Substitutions in a minibinder against an Hcp1 family effector

A tyrosine on a beta strand lies in the middle of this binding site, offering a ring to pack against and a hydroxyl for hydrogen bonding. It belongs to the target, an Hcp1 family type VI secretion system effector from Burkholderiaceae. Every structure and change in binding described here was computed, not measured.

Target sequence: MSDTNIFMKIAGVKGEAAAAGHVGEIDVLSWQWEMHQDARGESRHKRATIENMNFVQRVNLASSSLLQMLLQNTVASEGVLTVLAPNAQSSTTPLGKIIPPKPTLQIFMKKVMVHRIVPYGTAYGHFENVVISFEEFKREYTPQSIEGVACGVATVLYRMCDD

Starting binder, 73 residues in three helices: GISPEEFDRRLSERLERYAPTAKSAEDLAGIALGAFINDFFRESGDDPEDRREFYRLMSERADVVDRLLERYQ

Folding the sequences together gives this model.
């Protein structure tokens, strides 16, 4: 089955992920996100630069929805990038409900827009590099102890645009 | 622009960088090329001619891409 450990959820977009807790999200092969601060020397009111995020997917059901968002300049209210720990396993309650594994990293995004889609193909498949922006993010990192117990959540919240 | 030689070099670097994390050569091809595309388009300032040249090189050098991927089968 799908044992991918990276998923992208975008409001209004249906993908093909089958992992417990992530059904219908986008299976992500890789992602890249950069932020940097170029202010030098002085106490200036320059804000850090938060670059757009990009991710690679195989062509899937989400491909048409993402292209439509780009063509129509659609703003999705929310997005979530989820990264599971290696070897993360779901569990089952006594009543048979499946509990998805806890993520090690999540990036919650507000006001997601698609800026670029670069389709490309090789003998090995059809892929897309998708570039998204957002107006706000909350990054949550969940460390685990050597015993596998979650040890709290480290959180950064940042809004790129002020009213 | 980018020369064919630089194209091959930069692709090889990304294949090597991402190979430990890719689950298959098929995934690796997608990952490495995707990273290369993203970096190149950022560097070029989204110049349409640079994009066209990149795609031309991808097409012309498809056999080189395949040969480089054989190392990771």
């Amino acid at each position: 089955m799908s044992d991918t450990n990276i998923f992208m959820k975008i409001a209004g977009v249906k993908g093909e992920a089958a992992a417990a807790g992530h059904v219908g999200e986008i299976d992500v092969l890789s992602w890249q996100w950069e932020m940097h601060q170029d202010a030098r020397g002085e106490s200036r009111h320059k804000r850090a630069t938060i670059e757009n995020m990009n991710f690679v997917q195989r062509v899937n059901l989400a491909s048409s929805s993402l292209l439509q968002m780009l063509l129509q300049n659609t703003v999705a209210s929310e997005g979530v990038l989820t990264v599971l720990a290696p070897n993360a396993q779901s569990s089952t309650t006594p009543l048979g409900k499946i509990i998805p594994p806890k993520p090690t990293l999540q990036i919650f995004m507000k006001k997601v827009m698609v800026h670029r889609i670069v389709p490309y193909g090789t003998a090995y498949g059809h892929f897309e590099n998708v570039v998204i922006s957002f107006e706000e993010f909350k990054r949550e990192y969940t460390p685990q102890s050597i015993e596998g117990v979650a040890c709290g959540v480290a959180t950064v919240l940042y809004r790129m645009c002020d009213d | 622009g980018i020369s064919p030689e630089e194209f091959d070099r930069r692709l090889s670097e990304r294949l090597e960088r991402y190979a430990p994390t890719a689950k298959s050569a098929e995934d690796l091809a997608g990952i490495a090329l995707g990273a290369f595309i993203n970096d190149f388009f950022r560097e070029s300032g989204d110049d349409p001619e640079d994009r066209r040249e990149f795609y031309r090189l991808m097409s012309e050098r498809a056999d080189v891409v395949d040969r480089l991927l054989e190392r990771y089968q």

In the starting model, binder helix 2 lay across the target's strands, with its Gly30, Leu33, Gly34 and Ile37 gathered around that tyrosine, Tyr120. Helix 3 reached a target loop carrying Tyr124. Each trial was made from the best design so far, which I call the reference, and compared with it.

Trial 1, K23Y+E26D+R42Q+L69F, was computed to be strongly negative for binding. In the reference, binder Glu26 and Arg42 on helix 2 formed salt bridges with target Arg58 and Glu34, Leu69 on helix 3 rested on target Tyr124, and binder loop residue Lys23 grazed the target's N terminus. The variant could not be placed reliably. Shortening one charged side chain and neutralizing another may have weakened both bridges, but no substitution was isolated.

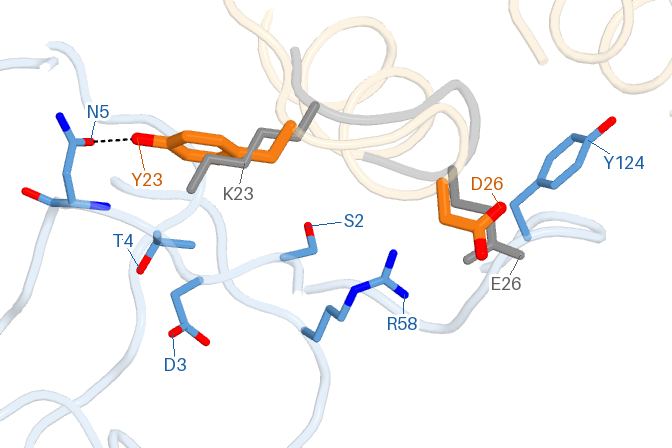
K23Y and E26D near target Asp3, Arg58 and Tyr124, with old side chains gray, new ones orange and target residues blue. Here and below, any dashes link polar atoms that lie close in one sampled model; a bond that most other predictions lack is treated as absent in the text.

In trial 2, the binder with A25V was predicted to bind more avidly than the reference. Ala25 on helix 2 had made no lasting contact, whereas valine reached target Tyr124, plausibly because its branched, nonpolar side chain suits an aromatic ring. Elsewhere, binder Ala29 now met target Phe127, binder Leu69 met target Thr122, and binder Asp66 hydrogen bonded to the backbone of target Ala123. A25V was carried forward.

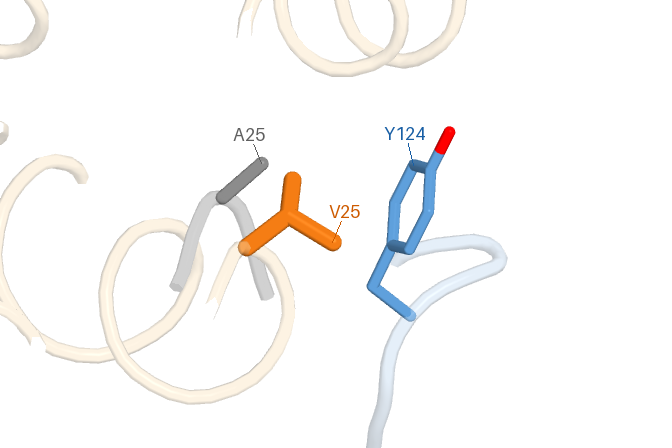
A25V beside target Tyr124.

Trial 3 was K23Q+G34R: a much worse binder by prediction. Binder Lys23 had lain against target Asp3, and the backbone of binder Gly34 had hydrogen bonded to target Tyr120 and Asn129. No dependable complex emerged. Glycine lets a helix approach a sheet very closely, so I suspect arginine had no room, although the lost lysine could also have mattered.

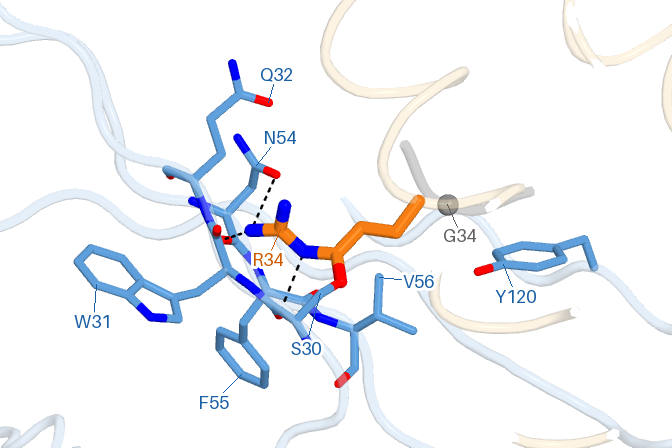
G34R among target Ser30, Gln32, Asn54, Val56 and Tyr120.

The N38D+E70I mutant of trial 4 was expected to bind far less avidly than the reference. Asn38 on helix 2 had hydrogen bonded to target Gln32 and Asn54, and aspartate kept only the bond to Asn54. Position 70 on helix 3 merely brushed target Tyr124 either way. Aspartate lacks the amide's hydrogen bond donor and adds a charge, which may sit poorly against this neutral polar patch.

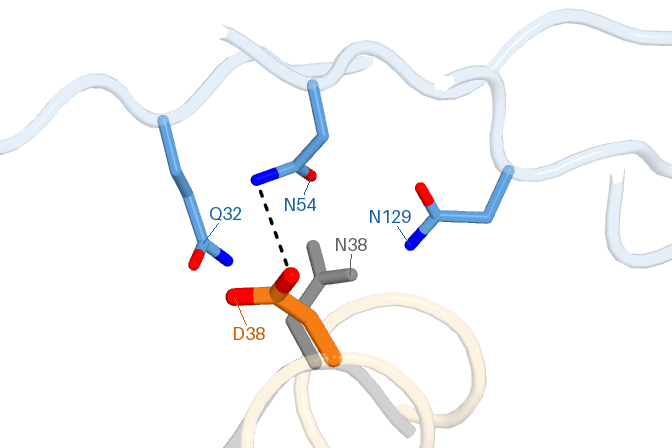
N38D with target Gln32, Asn54 and Asn129.

Trial 5, Y18E+V25A, came out strongly negative for computed binding. Tyr18 on helix 1 had lightly touched target Gln32, and glutamate found no stable partner. The restored binder Ala25 still met target Tyr124, and binder Glu26 even gained a salt bridge to target Arg58. The pair undid an earlier gain, but the contacts do not explain so large a drop.

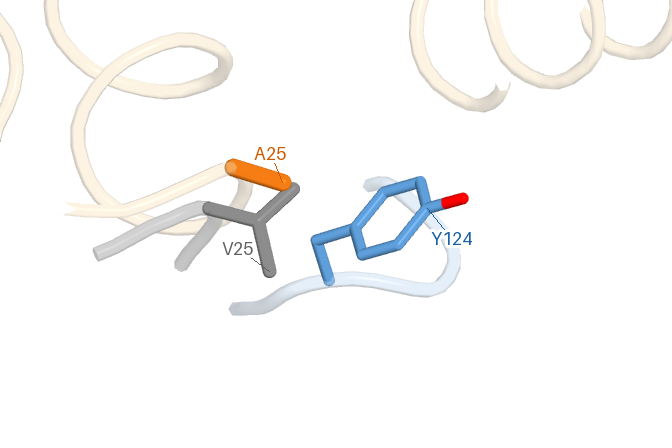
V25A beside target Tyr124.

With Y18F+A22G+E26K+I37L, in trial 6, the binder was predicted to bind much more weakly than the reference. Binder Lys26 stayed on target Tyr124 but lost the backbone hydrogen bond to target Arg58, whose positive charge may have repelled it. Binder Leu37 kept target Val118 and Tyr120 and added Asn129. On the binder's side, Phe18 had no steady partner, loop residue Gly22 skimmed the target's N terminus, and Ala29, Asn38 and Asp66 lost interactions with target Phe127, Gln32 and Ala123, respectively.

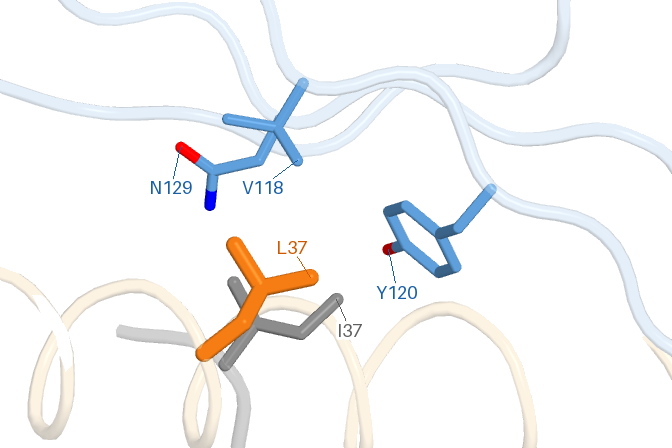
I37L with target Val118, Tyr120 and Asn129.

Trial 7 was K23Y+L69M: a far poorer binder in the model. Binder Tyr23 only grazed target Asp3 and Asn5, where lysine had offered Asp3 an opposite charge. Binder Met69 kept target Tyr124 but not Thr122, and the packing on target Phe127 and hydrogen bond to target Ala123 disappeared. Either substitution might have loosened the fit around this loop.

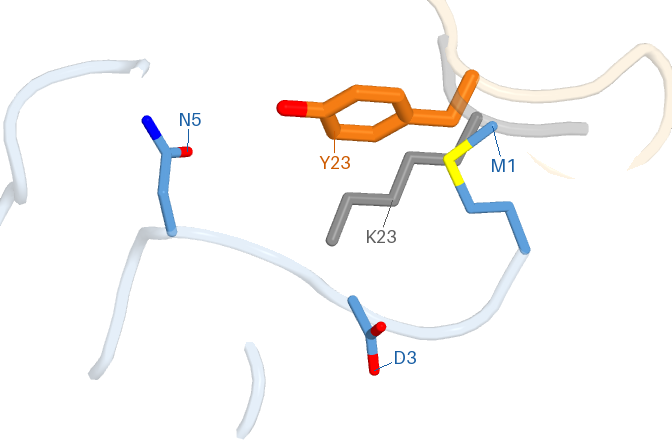
K23Y near target Met1, Asp3 and Asn5.

The E26H+D27S+A35G+L69V mutant of trial 8 was expected to bind far less avidly than the reference. It had no trustworthy docked position. Both binder acids facing target Arg58 were gone, and the leucine spanning target Thr122 and Tyr124 was shortened. Binder Ala35 had hardly touched target Gln32, but glycine there could have destabilized helix 2. Any of these might have contributed.

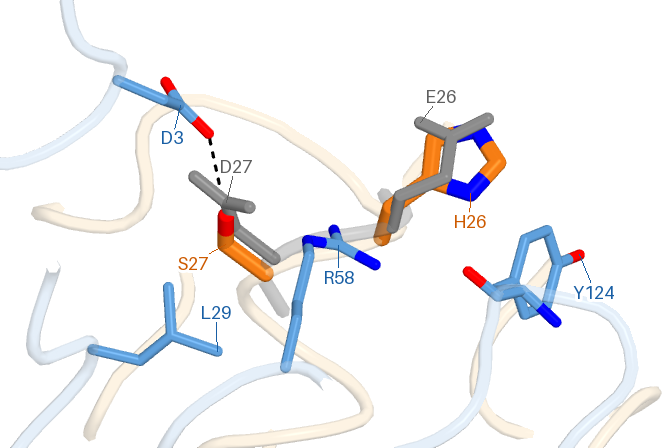
E26H and D27S with target Asp3, Leu29, Arg58 and Tyr124.

Trial 9, G34A+D46E+E70D+Q73F, was computed as heavily unfavorable for binding. In the binder's loops, Asp46 had paired with target Arg116 and Gln73 had hydrogen bonded to target Tyr124, which binder Glu70 only brushed. The variant's placement was uncertain. Phenylalanine's side chain cannot make that hydrogen bond, and even a methyl at binder position 34 may crowd target Tyr120 and Asn129.

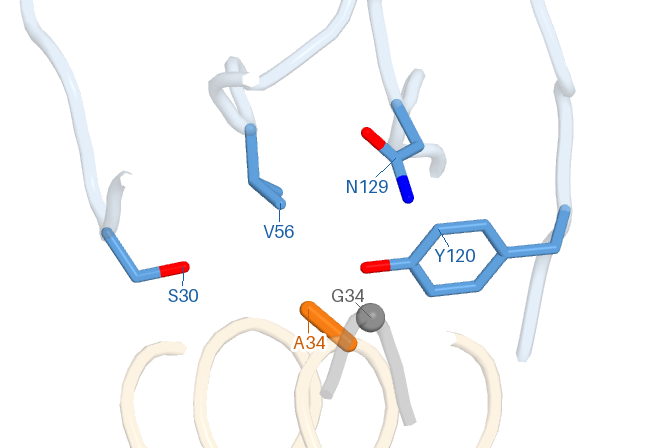
G34A with target Ser30, Val56, Tyr120 and Asn129.

In trial 10, the binder with D27Q+D66W was predicted to bind much less avidly than the reference. Binder Asp27 had lain against target Leu29 and formed a salt bridge with target Arg58, while Asp66 on helix 3 held the backbone of target Ala123. With no reliable complex, lost charge and tryptophan's bulk both remained possible causes.

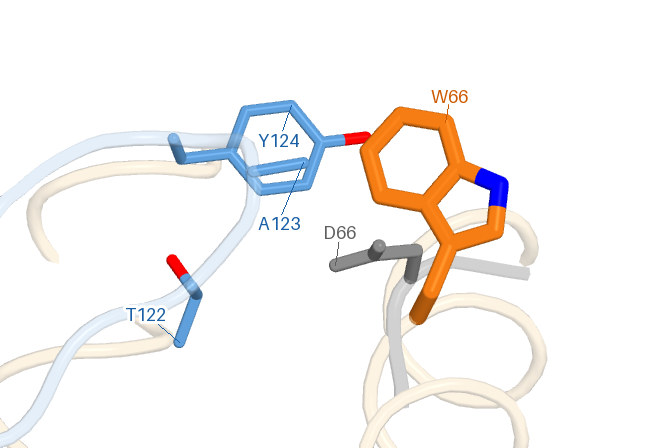
D66W beside target Thr122, Ala123 and Tyr124.

Trial 11 was E26D+A29E: a much worse predicted binder. Binder Glu26 had contacted target Arg58 and Tyr124, and Ala29 on helix 2 had sat against target Phe127. The model found no convincing arrangement for the variant. Aspartate may have lacked reach, and a carboxylate would probably be costly to bury against a phenyl ring.

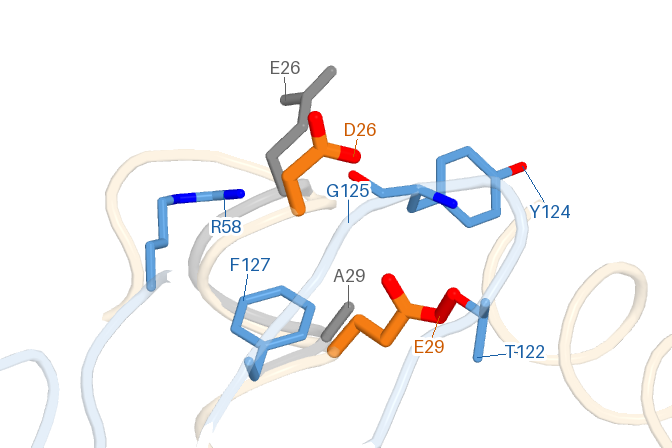
A29E and E26D with target Arg58, Thr122, Tyr124 and Phe127.

The D66Y mutant of trial 12 was expected to bind far more weakly than the reference. Tyrosine preserved both the packing on target Ala123 and the hydrogen bond to its backbone. However, binder Ala29, Leu69 and Gln73 lost their packing on target Phe127, Thr122 and Tyr124, respectively. A large ring here apparently disturbs the surrounding fit even while keeping its own contacts, which would also agree with the tryptophan result.

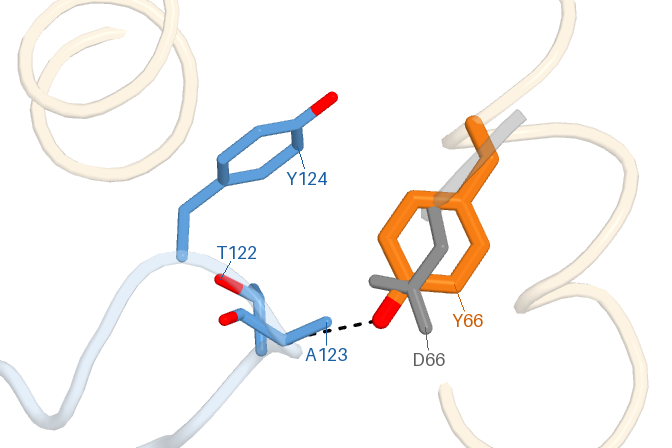
D66Y beside target Thr122, Ala123 and Tyr124.

Trial 13, F41L+R42L+D46M+E70Q, was strongly negative for modelled binding. Phe41 on helix 2 had covered target Val118, which leucine scarcely reached. Binder Met46 touched target Arg116 without the former salt bridge, binder Leu42 lost a faint contact with target Glu34, and binder Gln70 remained marginal. A new hydrogen bond from binder Asp27 to target Ser2 evidently did not compensate.

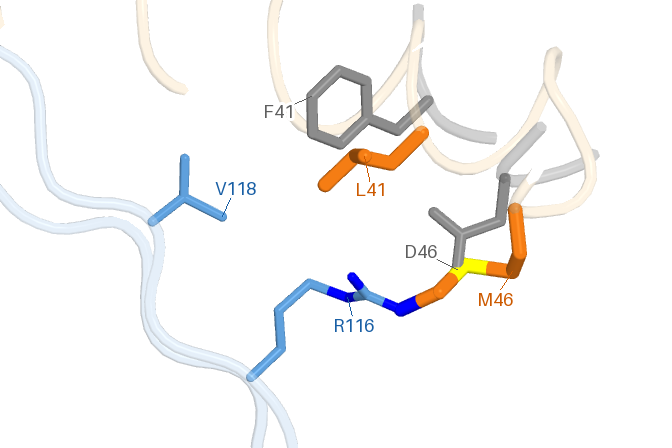
F41L and D46M with target Arg116 and Val118.

In trial 14, the binder with A29Y was predicted to bind less avidly than the reference. Alanine had touched only target Phe127, and tyrosine added target Tyr120, Gly121 and Thr122. Meanwhile binder Asp66 lost its hydrogen bond, and binder Leu69 and Gln73 lost packing on target Thr122 and Tyr124. The ring probably gained its contacts by wedging helix 3 away from the loop.

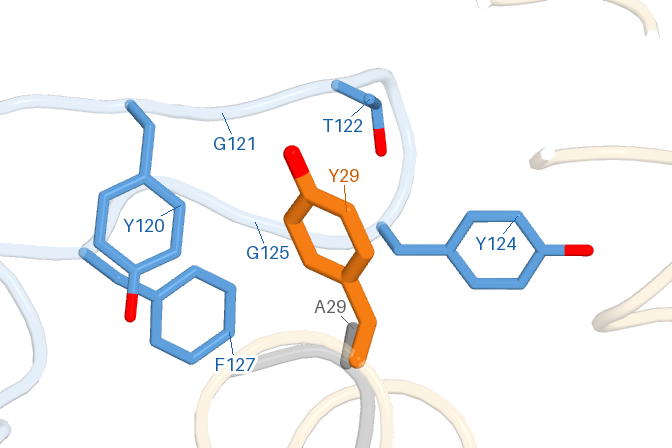
A29Y among target Tyr120, Gly121, Thr122 and Phe127.

Trial 15 was D27E+Q73E: a better binder by prediction. Binder Glu27 stayed on target Leu29 but gave up the salt bridge to target Arg58. Binder Glu26 took it over and gained packing on target Arg58 and Phe127, while binder Glu73 kept glutamine's hydrogen bond and packing with target Tyr124. Better seating of Glu26 may explain the gain, though neither substitution was tested alone. Both were carried forward.

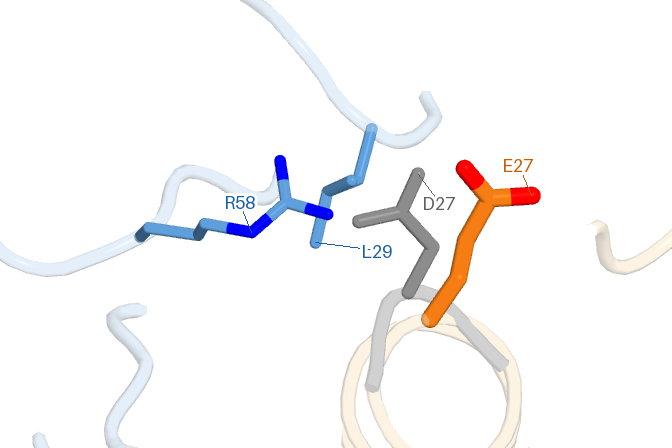
D27E with target Leu29 and Arg58.

The Y18F+V25L+A29K+E70A mutant of trial 16 was expected to bind far less avidly than the new reference. It could not be docked with any certainty. Binder Tyr18 and Glu70 had been peripheral, whereas binder Val25 and Ala29 had fitted against target Tyr124 and Phe127. Enlarging both, and adding charge at position 29, seems the likelier problem.

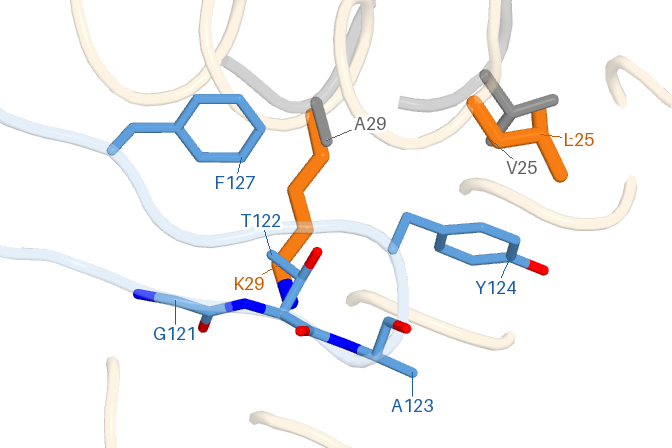
A29K and V25L, laid onto the earlier design's pose, near target Thr122, Tyr124 and Phe127.

Trial 17, R14S+Y18H+N38T+F41Y, was computed to be positive for binding. Binder Thr38 hydrogen bonded to target Asn54 and Asn129, replacing asparagine's bond to target Gln32. Binder Tyr41 lay on target Arg116 and Val118 as phenylalanine had, and Ser14 and His18 on helix 1 made no persistent contact. The binder lost its Asp46 salt bridge, along with the packing of its Glu27 and Tyr55 on target Leu29 and Val118. Threonine's hydroxyl may suit the target's asparagines, but the credit belongs to the whole set, which was kept.

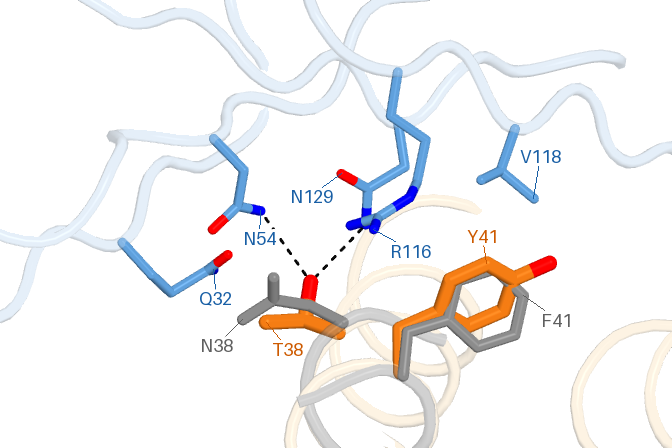
N38T and F41Y with target Gln32, Asn54, Arg116, Val118 and Asn129.

The best design overall therefore carried R14S+Y18H+A25V+D27E+N38T+F41Y+Q73E. It had a confidently modelled interface and was predicted to bind far better than the start.

Final sequence: GISPEEFDRRLSESLERHAPTAKSVEELAGIALGAFITDFYRESGDDPEDRREFYRLMSERADVVDRLLERYE

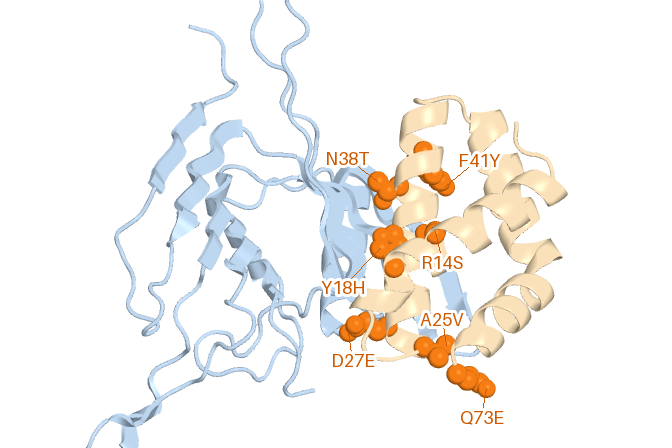
The whole final complex, with the target pale blue, the binder pale orange and side chains that differ from the start as orange spheres.

For this target, the predictions favor a helix lying close to the strands. Binder Gly30 and Gly34 bring their backbone to target Tyr120, while the binder's nonpolar Ile31, Leu33, Ile37 and Met58 cover target Leu29, Val118 and Tyr120, though most of that core was never varied. Further along the binder, they favor a neutral hydrogen bonding residue at 38 and an aromatic at 41, and toward target Arg58, acids at 26 and 27. Those preferences all come from combined substitutions.

Around target Tyr124 and Phe127, the favored binder has valine at 25, alanine at 29, aspartate at 66, leucine at 69 and glutamate or glutamine at 73. The clearest thing to avoid is a large ring at binder position 29 or 66, where single substitutions cost neighboring contacts and lowered predicted binding. More tentatively, the predictions also argue against any side chain at 34, a charge at 29 or 38, and shortening the glutamate at 26 or reversing its charge.